Redesigning a minibinder against a clan AA aspartic protease

The surface this binder covers is a patchwork of helix, strands and loops, with aromatic and aliphatic side chains set among charged groups and exposed backbone. It belongs to a clan AA aspartic protease from Eubacteriales, and the sequence may represent just one domain. Every structure and every change in binding here comes from computation rather than measurement.

Target sequence: MRIEHRDGLLFTSIKITYKGNSKIINDVVIDTGAATSIIAYDAVEDMGIHVEAGDRIMEYCSADGKKYNGFIKKLNEIKIGSQSINDIEIDFGTIDNSGQIKASIGLDILTKVGAVIDLKNFDFIVN

Starting minibinder, 85 residues: MDKIEVLDVEKLSETVAQVRFLLNGEEYSGLMDLLGIDDPDKDGALAVYSKDLKFASEEDYDAFQRRMSRIIRGGSDQFLEKLRQ

Predicted complex (target, then binder):
Amino acid sequence: MRIEHRDGLLFTSIKITYKGNSKIINDVVIDTGAATSIIAYDAVEDMGIHVEAGDRIMEYCSADGKKYNGFIKKLNEIKIGSQSINDIEIDFGTIDNSGQIKASIGLDILTKVGAVIDLKNFDFIVN
Amino acid sequence: MDKIEVLDVEKLSETVAQVRFLLNGEEYSGLMDLLGIDDPDKDGALAVYSKDLKFASEEDYDAFQRRMSRIIRGGSDQFLEKLRQ
């Protein structure tokens, strides 16, 4: 699976499924420095994914010290290359950029799919 | 009677905003659902959700939501204009 190296970041694509609707999200950063993965609000607004009563709300701080909220949804599936994770809780929130980044995949997902990042060939290998 | 003061709003997307507020002098932050923001007949259309905010009943929660909506829609600090940009 190919990695696009641009602007000092490693980009890939994922496919998510929520309540029977699927979408390919491009401009996904691979971030081994992040404990958790997050999807930007604007990446999923056309799928009907929005905050609702009963959602678990999380709180995090941005680099400027401001507190931000996000919400958690259980996706039916997240697909990364040939690997799928079913019934996974994912954070939705602000990634605090110019809209260039639609999601960030952190260690919570990278370890589950056994990801190998080949920086010589810019390949992302999942088993 | 609960005392509510909205401190700030920030639009995060077309469907969600962040709100900071005081409830009986204690500061909270939360997500505000923007679905229905353009419906002039909906006093309670701006539902607010917060990590640590708990209500004794659904009625108390609904009353809080209606009061939050009225404050944001009628605020002299132009909160509604910030949410429509």

At the outset, the binder's Leu12, Ser13 and Val16 gather around Tyr41 of the target helix, while its residues 13 to 15 hydrogen-bond to target Glu45. Binder Gln18, Ser29 and Gly30 bond to Asn69 in a target strand, with binder Leu31 lying alongside. The binder's loops put Leu35 against target His50, and Tyr49 and Lys51 against target Ile57. This design is our first lead, and replacements carry forward only when a variant displaces the current lead.

1. How does S13M+L31I+Y49Q change binding to the target? Prediction: it erodes binding severely. In the current lead, Ser13 bonds to target Glu45, Leu31 rests on target Asn69, Gly70 and Phe71, and Tyr49 covers the target loop from Val51 to Ala53. The variant cannot be placed reliably, so its contacts are unknown. Losing the aromatic ring is a plausible cause, but any of the three replacements could contribute.

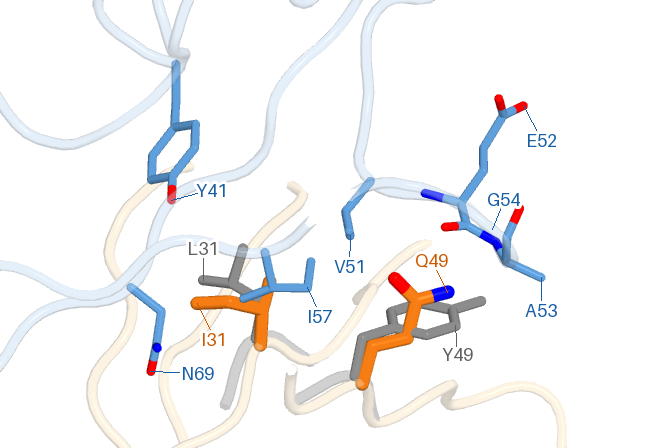
L31I+Y49Q laid onto the earlier pose, with old side chains gray, new ones orange and target residues, including Tyr41, Val51, Ile57 and Asn69, blue. Here and below, any dashes link polar atoms that lie close in one sampled model; some don't hold up in repeat predictions, and the text doesn't count them.

2. Is binding preserved in the E14K variant? Prediction: preserved and improved, making this the current lead. Binder loop residue 14 keeps its backbone hydrogen bond to target Glu45, and as lysine it also leans against that residue, although binder Ser13 loses its bond there. Exchanging a negative charge for a positive one probably suits this acidic neighbor.

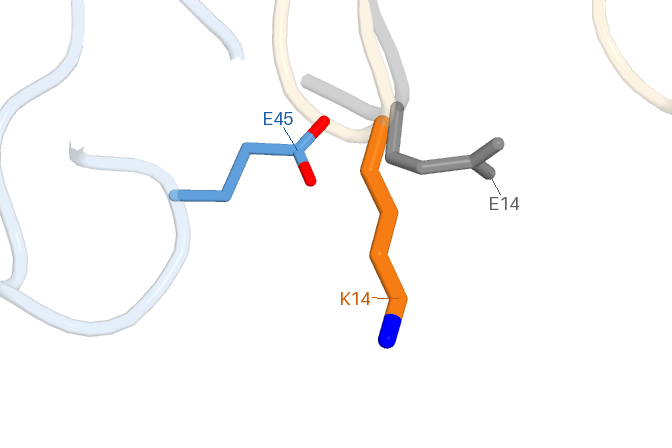
E14K beside target Glu45.

3. How does S13A+T15H+G44N compare with the current lead in affinity? Prediction: it outperforms the lead and takes its place. In the binder's first strand, Ala13 keeps serine's contact with target Tyr41 but leaves Glu45. In the adjoining loop, Thr15 only grazes target Glu45 and His50, whereas His15 settles against His50. Binder position 44 has no lasting contact in either form. The meeting of two rings may help, though its share is not separated here.

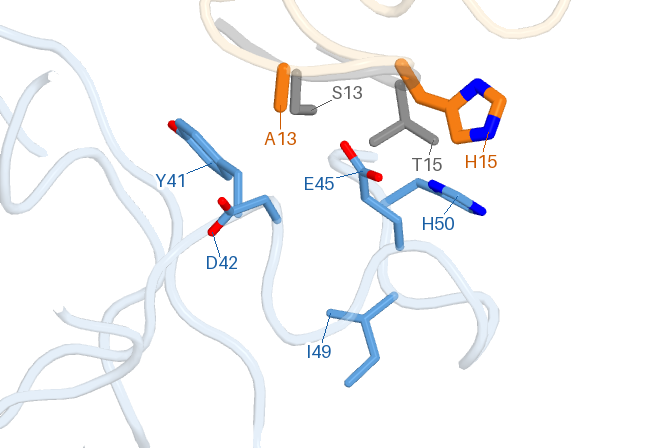
S13A+T15H near target Tyr41, Glu45 and His50.

4. What does Y49L do to binding? Prediction: it weakens binding. The binder's Tyr49 spans target Val51, Glu52, Ala53 and Ile57 and hydrogen-bonds to the Ala53 backbone. Leucine retains only Ile57, and binder Ser29 also loses its bond to target Glu59. Hydrophobicity alone seems insufficient where a broad ring with a polar tip can fit.

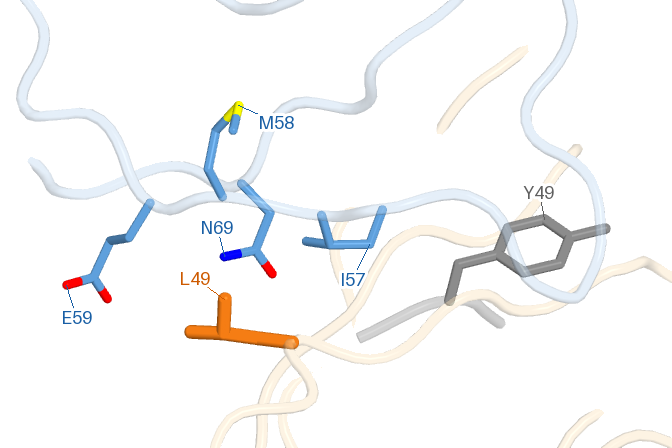
Y49L, with the old binder laid onto the new pose, near target Ile57, Glu59 and Asn69.

5. Does binding hold up in L12M+K51E+Y61N? Prediction: no, it is reduced. The binder's Met12 keeps leucine's contacts with target Tyr41 and Tyr68 and adds Thr94. Its Glu51 still meets target Ile57, while helix residue 61 gives up a faint touch on target Ala53. Elsewhere, binder Gly30 gains a bond to target Asn69 and binder Gln18 loses one to target Lys67. The new negative charge may be unwelcome near the target's acidic residues, but it is not tested alone.

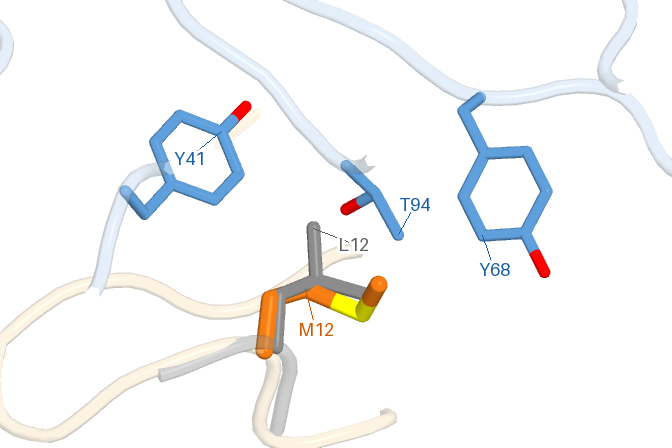
L12M among target Tyr41, Tyr68 and Thr94.

6. Where does I72V+G75N stand against the current lead in affinity? Prediction: it comes out ahead, and both replacements carry forward. Position 72 lies in the binder's first helix and position 75 in the following loop. Neither holds a contact with the target before or after, so the contacts do not explain the gain.

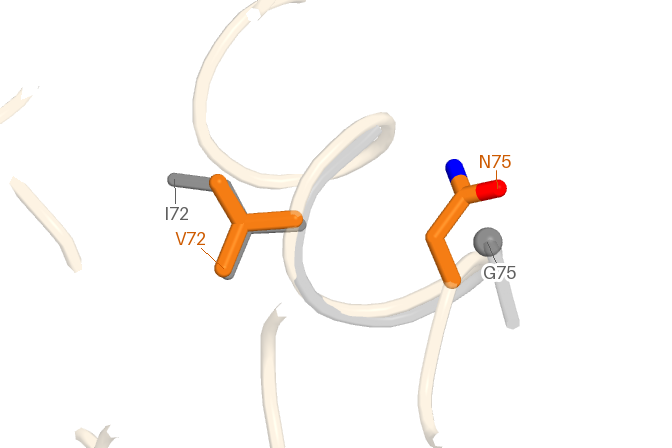
I72V+G75N, with no target residue near enough to draw.

7. What effect does E10R+K51D+S76V have on binding? Prediction: it cuts binding sharply. Glu10, in the binder's first strand, forms a salt bridge with target Lys66. Arginine reaches target Tyr68 and the Lys67 backbone, but puts a like charge beside Lys66. Binder residue 51 leaves target Ile57, binder Tyr49 loses its bond to target Ala53, and binder residue 76 stays out of contact. Repulsion and a loosened loop may both contribute.

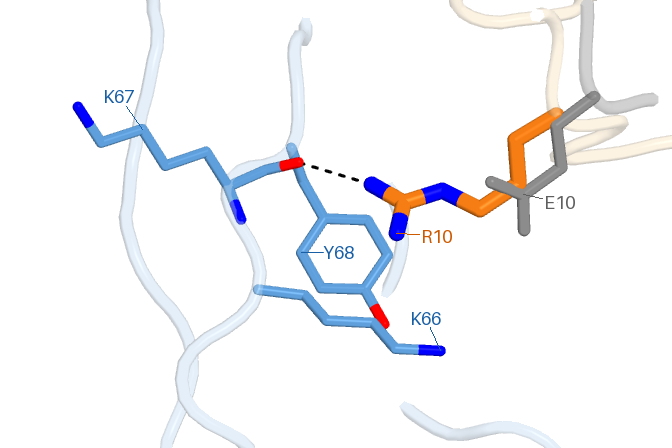
E10R beside target Lys66, Lys67 and Tyr68.

8. Is binding retained in L31K+Y49L+Y61W? Prediction: no, it is greatly reduced, and no dependable arrangement of the complex emerges. The lead's Leu31 sits on a largely nonpolar target patch of Val51, Asn69, Gly70 and Phe71, where burying lysine would probably be costly. Y49L is already unfavorable alone, while the effect of replacing binder Tyr61, which just brushes target Ala53, is unknown.

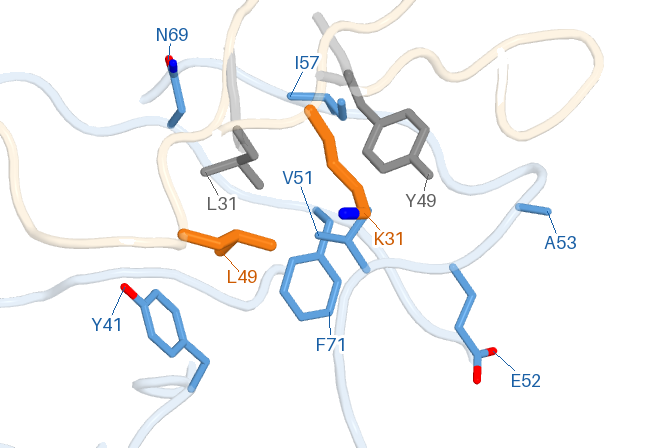
L31K+Y49L with target Val51, Ala53, Ile57 and Phe71.

9. How does the affinity of A13R+L31Q measure up to the current lead? Prediction: it falls far short. The binder's Ala13 fits against target Tyr41 and its Leu31 against the target patch around Phe71, but the variant's placement is too uncertain to read. A bulky arginine could crowd the first site, and a polar amide could be a poor match for the second.

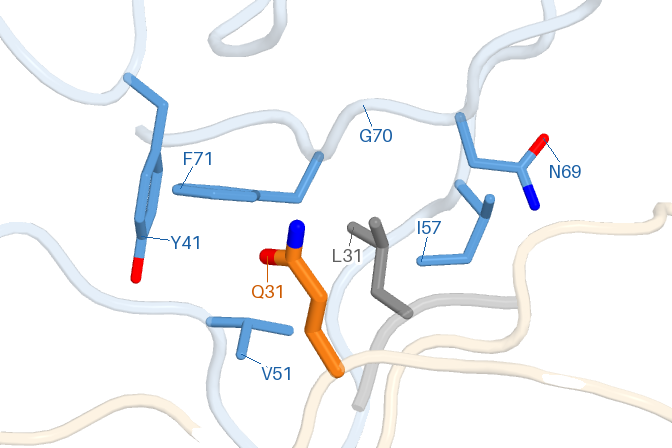
L31Q near target Val51, Asn69, Gly70 and Phe71.

10. How does S29T alter binding? Prediction: it erodes binding. In the binder's third strand, serine and threonine both hydrogen-bond to target Glu59 and Asn69, and neighboring binder Gly30 even gains a backbone bond to Asn69. Threonine keeps the hydroxyl and adds a methyl group, and nothing in these contacts accounts for the decline.

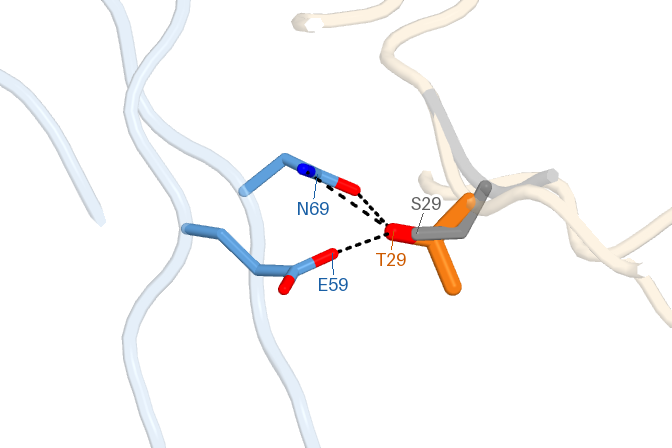
S29T with target Glu59 and Asn69.

11. Is binding preserved in the D33T variant? Prediction: yes, essentially preserved, and the current lead stays. This residue in the binder's third strand only skims target Val51, as aspartate or as threonine. Binder His15 gains a backbone bond to target Glu45 without evident benefit. So peripheral a position appears able to accept either side chain.

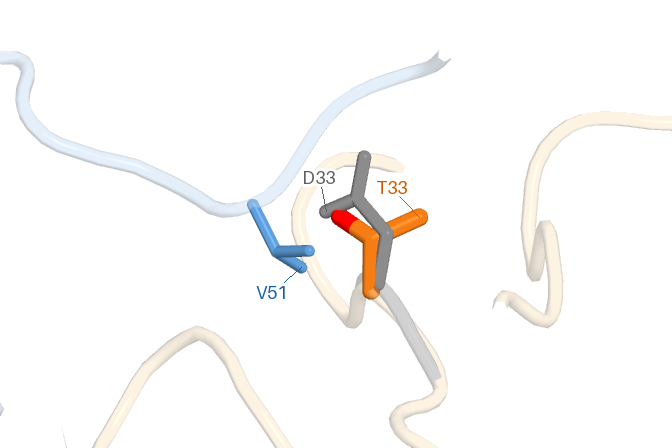
D33T near target Val51.

12. How does K51D compare with the current lead in affinity? Prediction: it falls short. The binder's Asp51 keeps lysine's contact with target Ile57, bonds to its backbone and reaches target Arg56. Target Asn69 meanwhile gains a bond from binder Gly30 and loses one from Gln18. Every variant with an acid at position 51 has fared worse, perhaps because target Asp55 and Glu59 lie nearby. Added contacts need not mean stronger predicted binding.

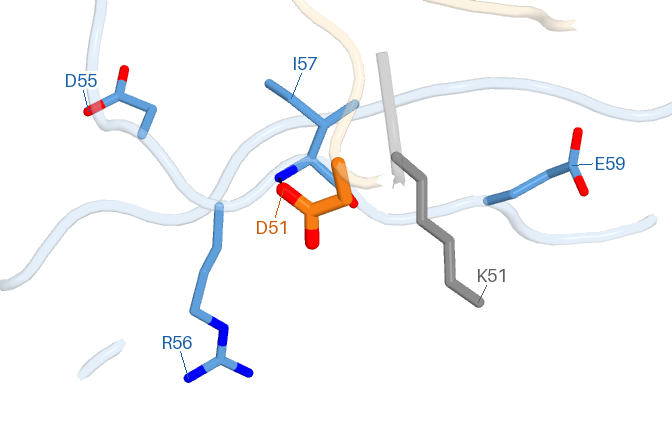
K51D with target Asp55, Arg56, Ile57 and Glu59.

13. What happens to binding with G30H+L31W+D33M? Prediction: it drops steeply, leaving no trustworthy model of the contacts. All three replacements enlarge the binder's third strand, where Gly30 lies by target Asn69, Leu31 fills the adjacent patch and Asp33 skims target Val51. The added bulk may keep the two surfaces apart.

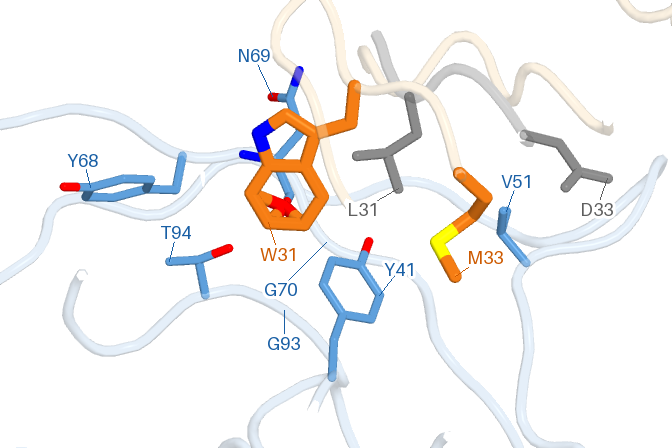
L31W+D33M near target Tyr41, Val51, Tyr68 and Asn69.

14. Is binding maintained in E10W+S29T+D33T? Prediction: maintained and improved, so this becomes the current lead. The binder's Trp10 gives up the salt bridge to target Lys66 and finds no stable partner. Its Thr29 keeps the bonds to target Glu59 and Asn69 and now touches Lys67, while Thr33 stays marginal. Binder Gly30 gains a bond to Asn69, but binder Leu12 and Gln18 let go of target Tyr68 and Lys67, respectively. Neither S29T nor D33T helps alone, which suggests a role for Trp10 or for the combination, though the contacts cannot settle it.

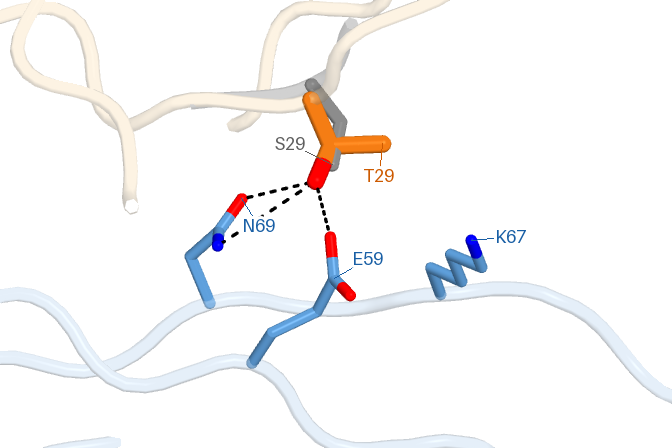
S29T with target Glu59, Lys67 and Asn69.

15. Where does W10D stand against the current lead in affinity? Prediction: it trails by a wide margin. Neither side chain makes a lasting target contact, so direct contacts offer no explanation. Elsewhere, target Tyr41 loses binder Ala13 and gains Leu31, and binder Gln18 trades a bond to target Asn69 for one to the Lys67 backbone. Aspartate is poorly suited to strands, so it may unsettle the binder's first strand and shift the fit.

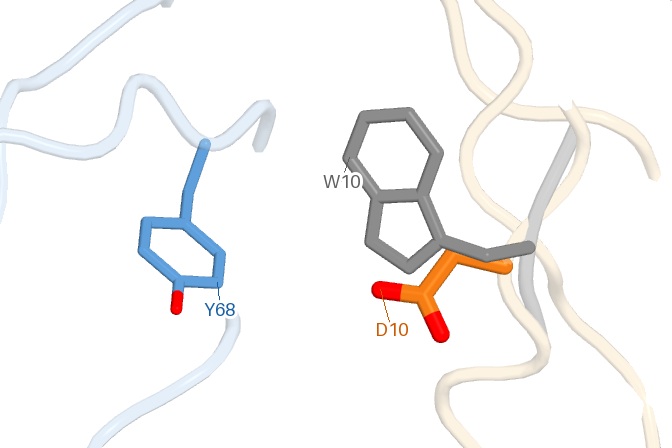
W10D near target Tyr68.

16. How does W10E+H15T change binding? Prediction: it weakens binding. Both replacements restore starting residues. The binder's Glu10 regains its salt bridge to target Lys66, and its Thr15 bonds to target Glu45 through backbone and side chain, but histidine's contact with target His50 disappears. The recovered polar contacts apparently do not make up for the lost rings, though the cost cannot be assigned to either position.

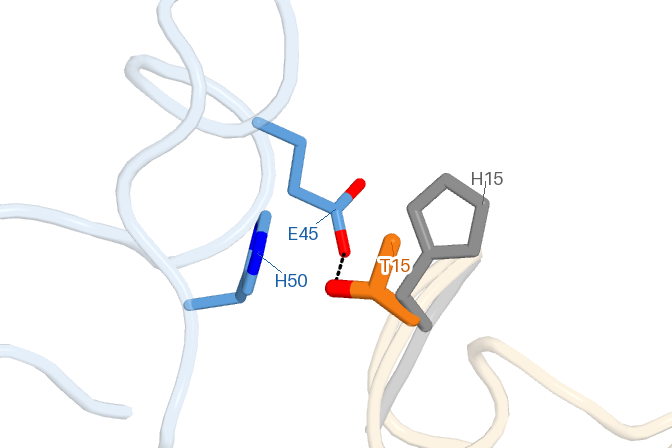
H15T with target Glu45 and His50.

17. Is binding preserved in G30V+L35K+Y49F? Prediction: no, it is much reduced, and the binder finds no convincing position on the target. Valine adds bulk where the backbone of binder Gly30 bonds to target Asn69. Lysine brings charge where binder Leu35 rests on target His50. Phenylalanine lacks the hydroxyl that probably links binder Tyr49 to the target's Ala53 backbone. Any of these could matter.

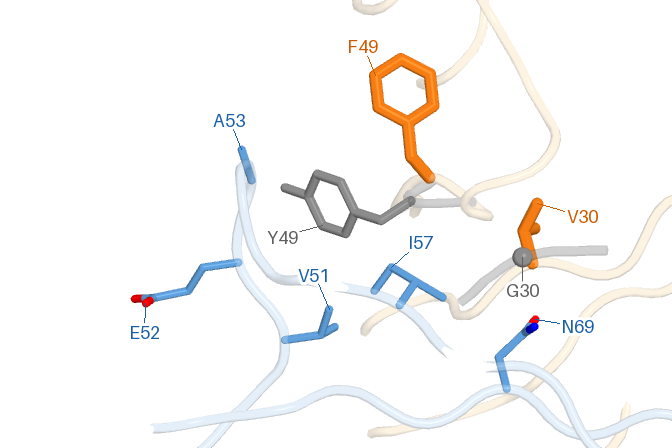
Y49F+G30V near target Val51, Ala53, Ile57 and Asn69.

The best design overall is variant 14, which carries E10W+S13A+E14K+T15H+S29T+D33T+G44N+I72V+G75N. It is predicted to bind far better than the starting design, and its interface is modelled with confidence.

Final sequence: MDKIEVLDVWKLAKHVAQVRFLLNGEEYTGLMTLLGIDDPDKDNALAVYSKDLKFASEEDYDAFQRRMSRIVRGNSDQFLEKLRQ

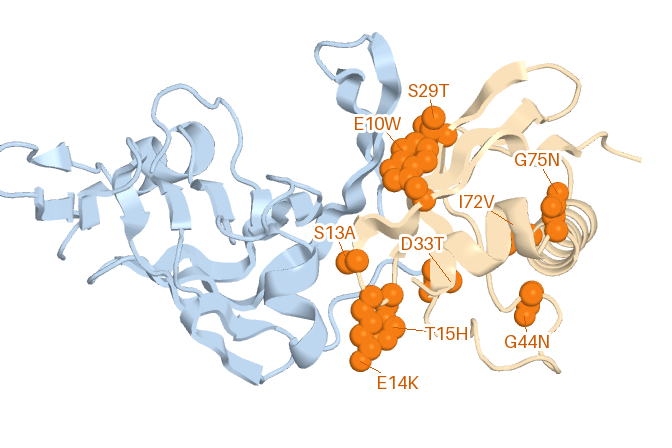
The final complex, with the target pale blue, the binder pale orange and side chains that differ from the start as orange spheres.

So what does this target want from a binder? The predictions favor tyrosine at binder position 49, covering target Val51 to Ala53 and Ile57 and bonding to the backbone. They favor keeping binder Gly30 close to target Asn69 and binder Leu31 on the patch around target Phe71, although these two were only ever replaced in combination with other changes. Polar side chains at binder positions 18 and 29 supply hydrogen bonds to target Asn69, with the hydroxyl at 29 also serving Glu59.

Around this center, the favored binder sets nonpolar Leu12, Ala13 and Val16 against target Tyr41, and His15 and Leu35 against target His50. Lysine is preferred over glutamate at binder position 14 and over aspartate at 51. Tryptophan is strongly preferred over aspartate at binder position 10, even without a direct contact. The predictions argue against acids at binder positions 14 and 51, against trading the ring at 49 for leucine and, more tentatively, against bulky or polar replacements at 30 and 31.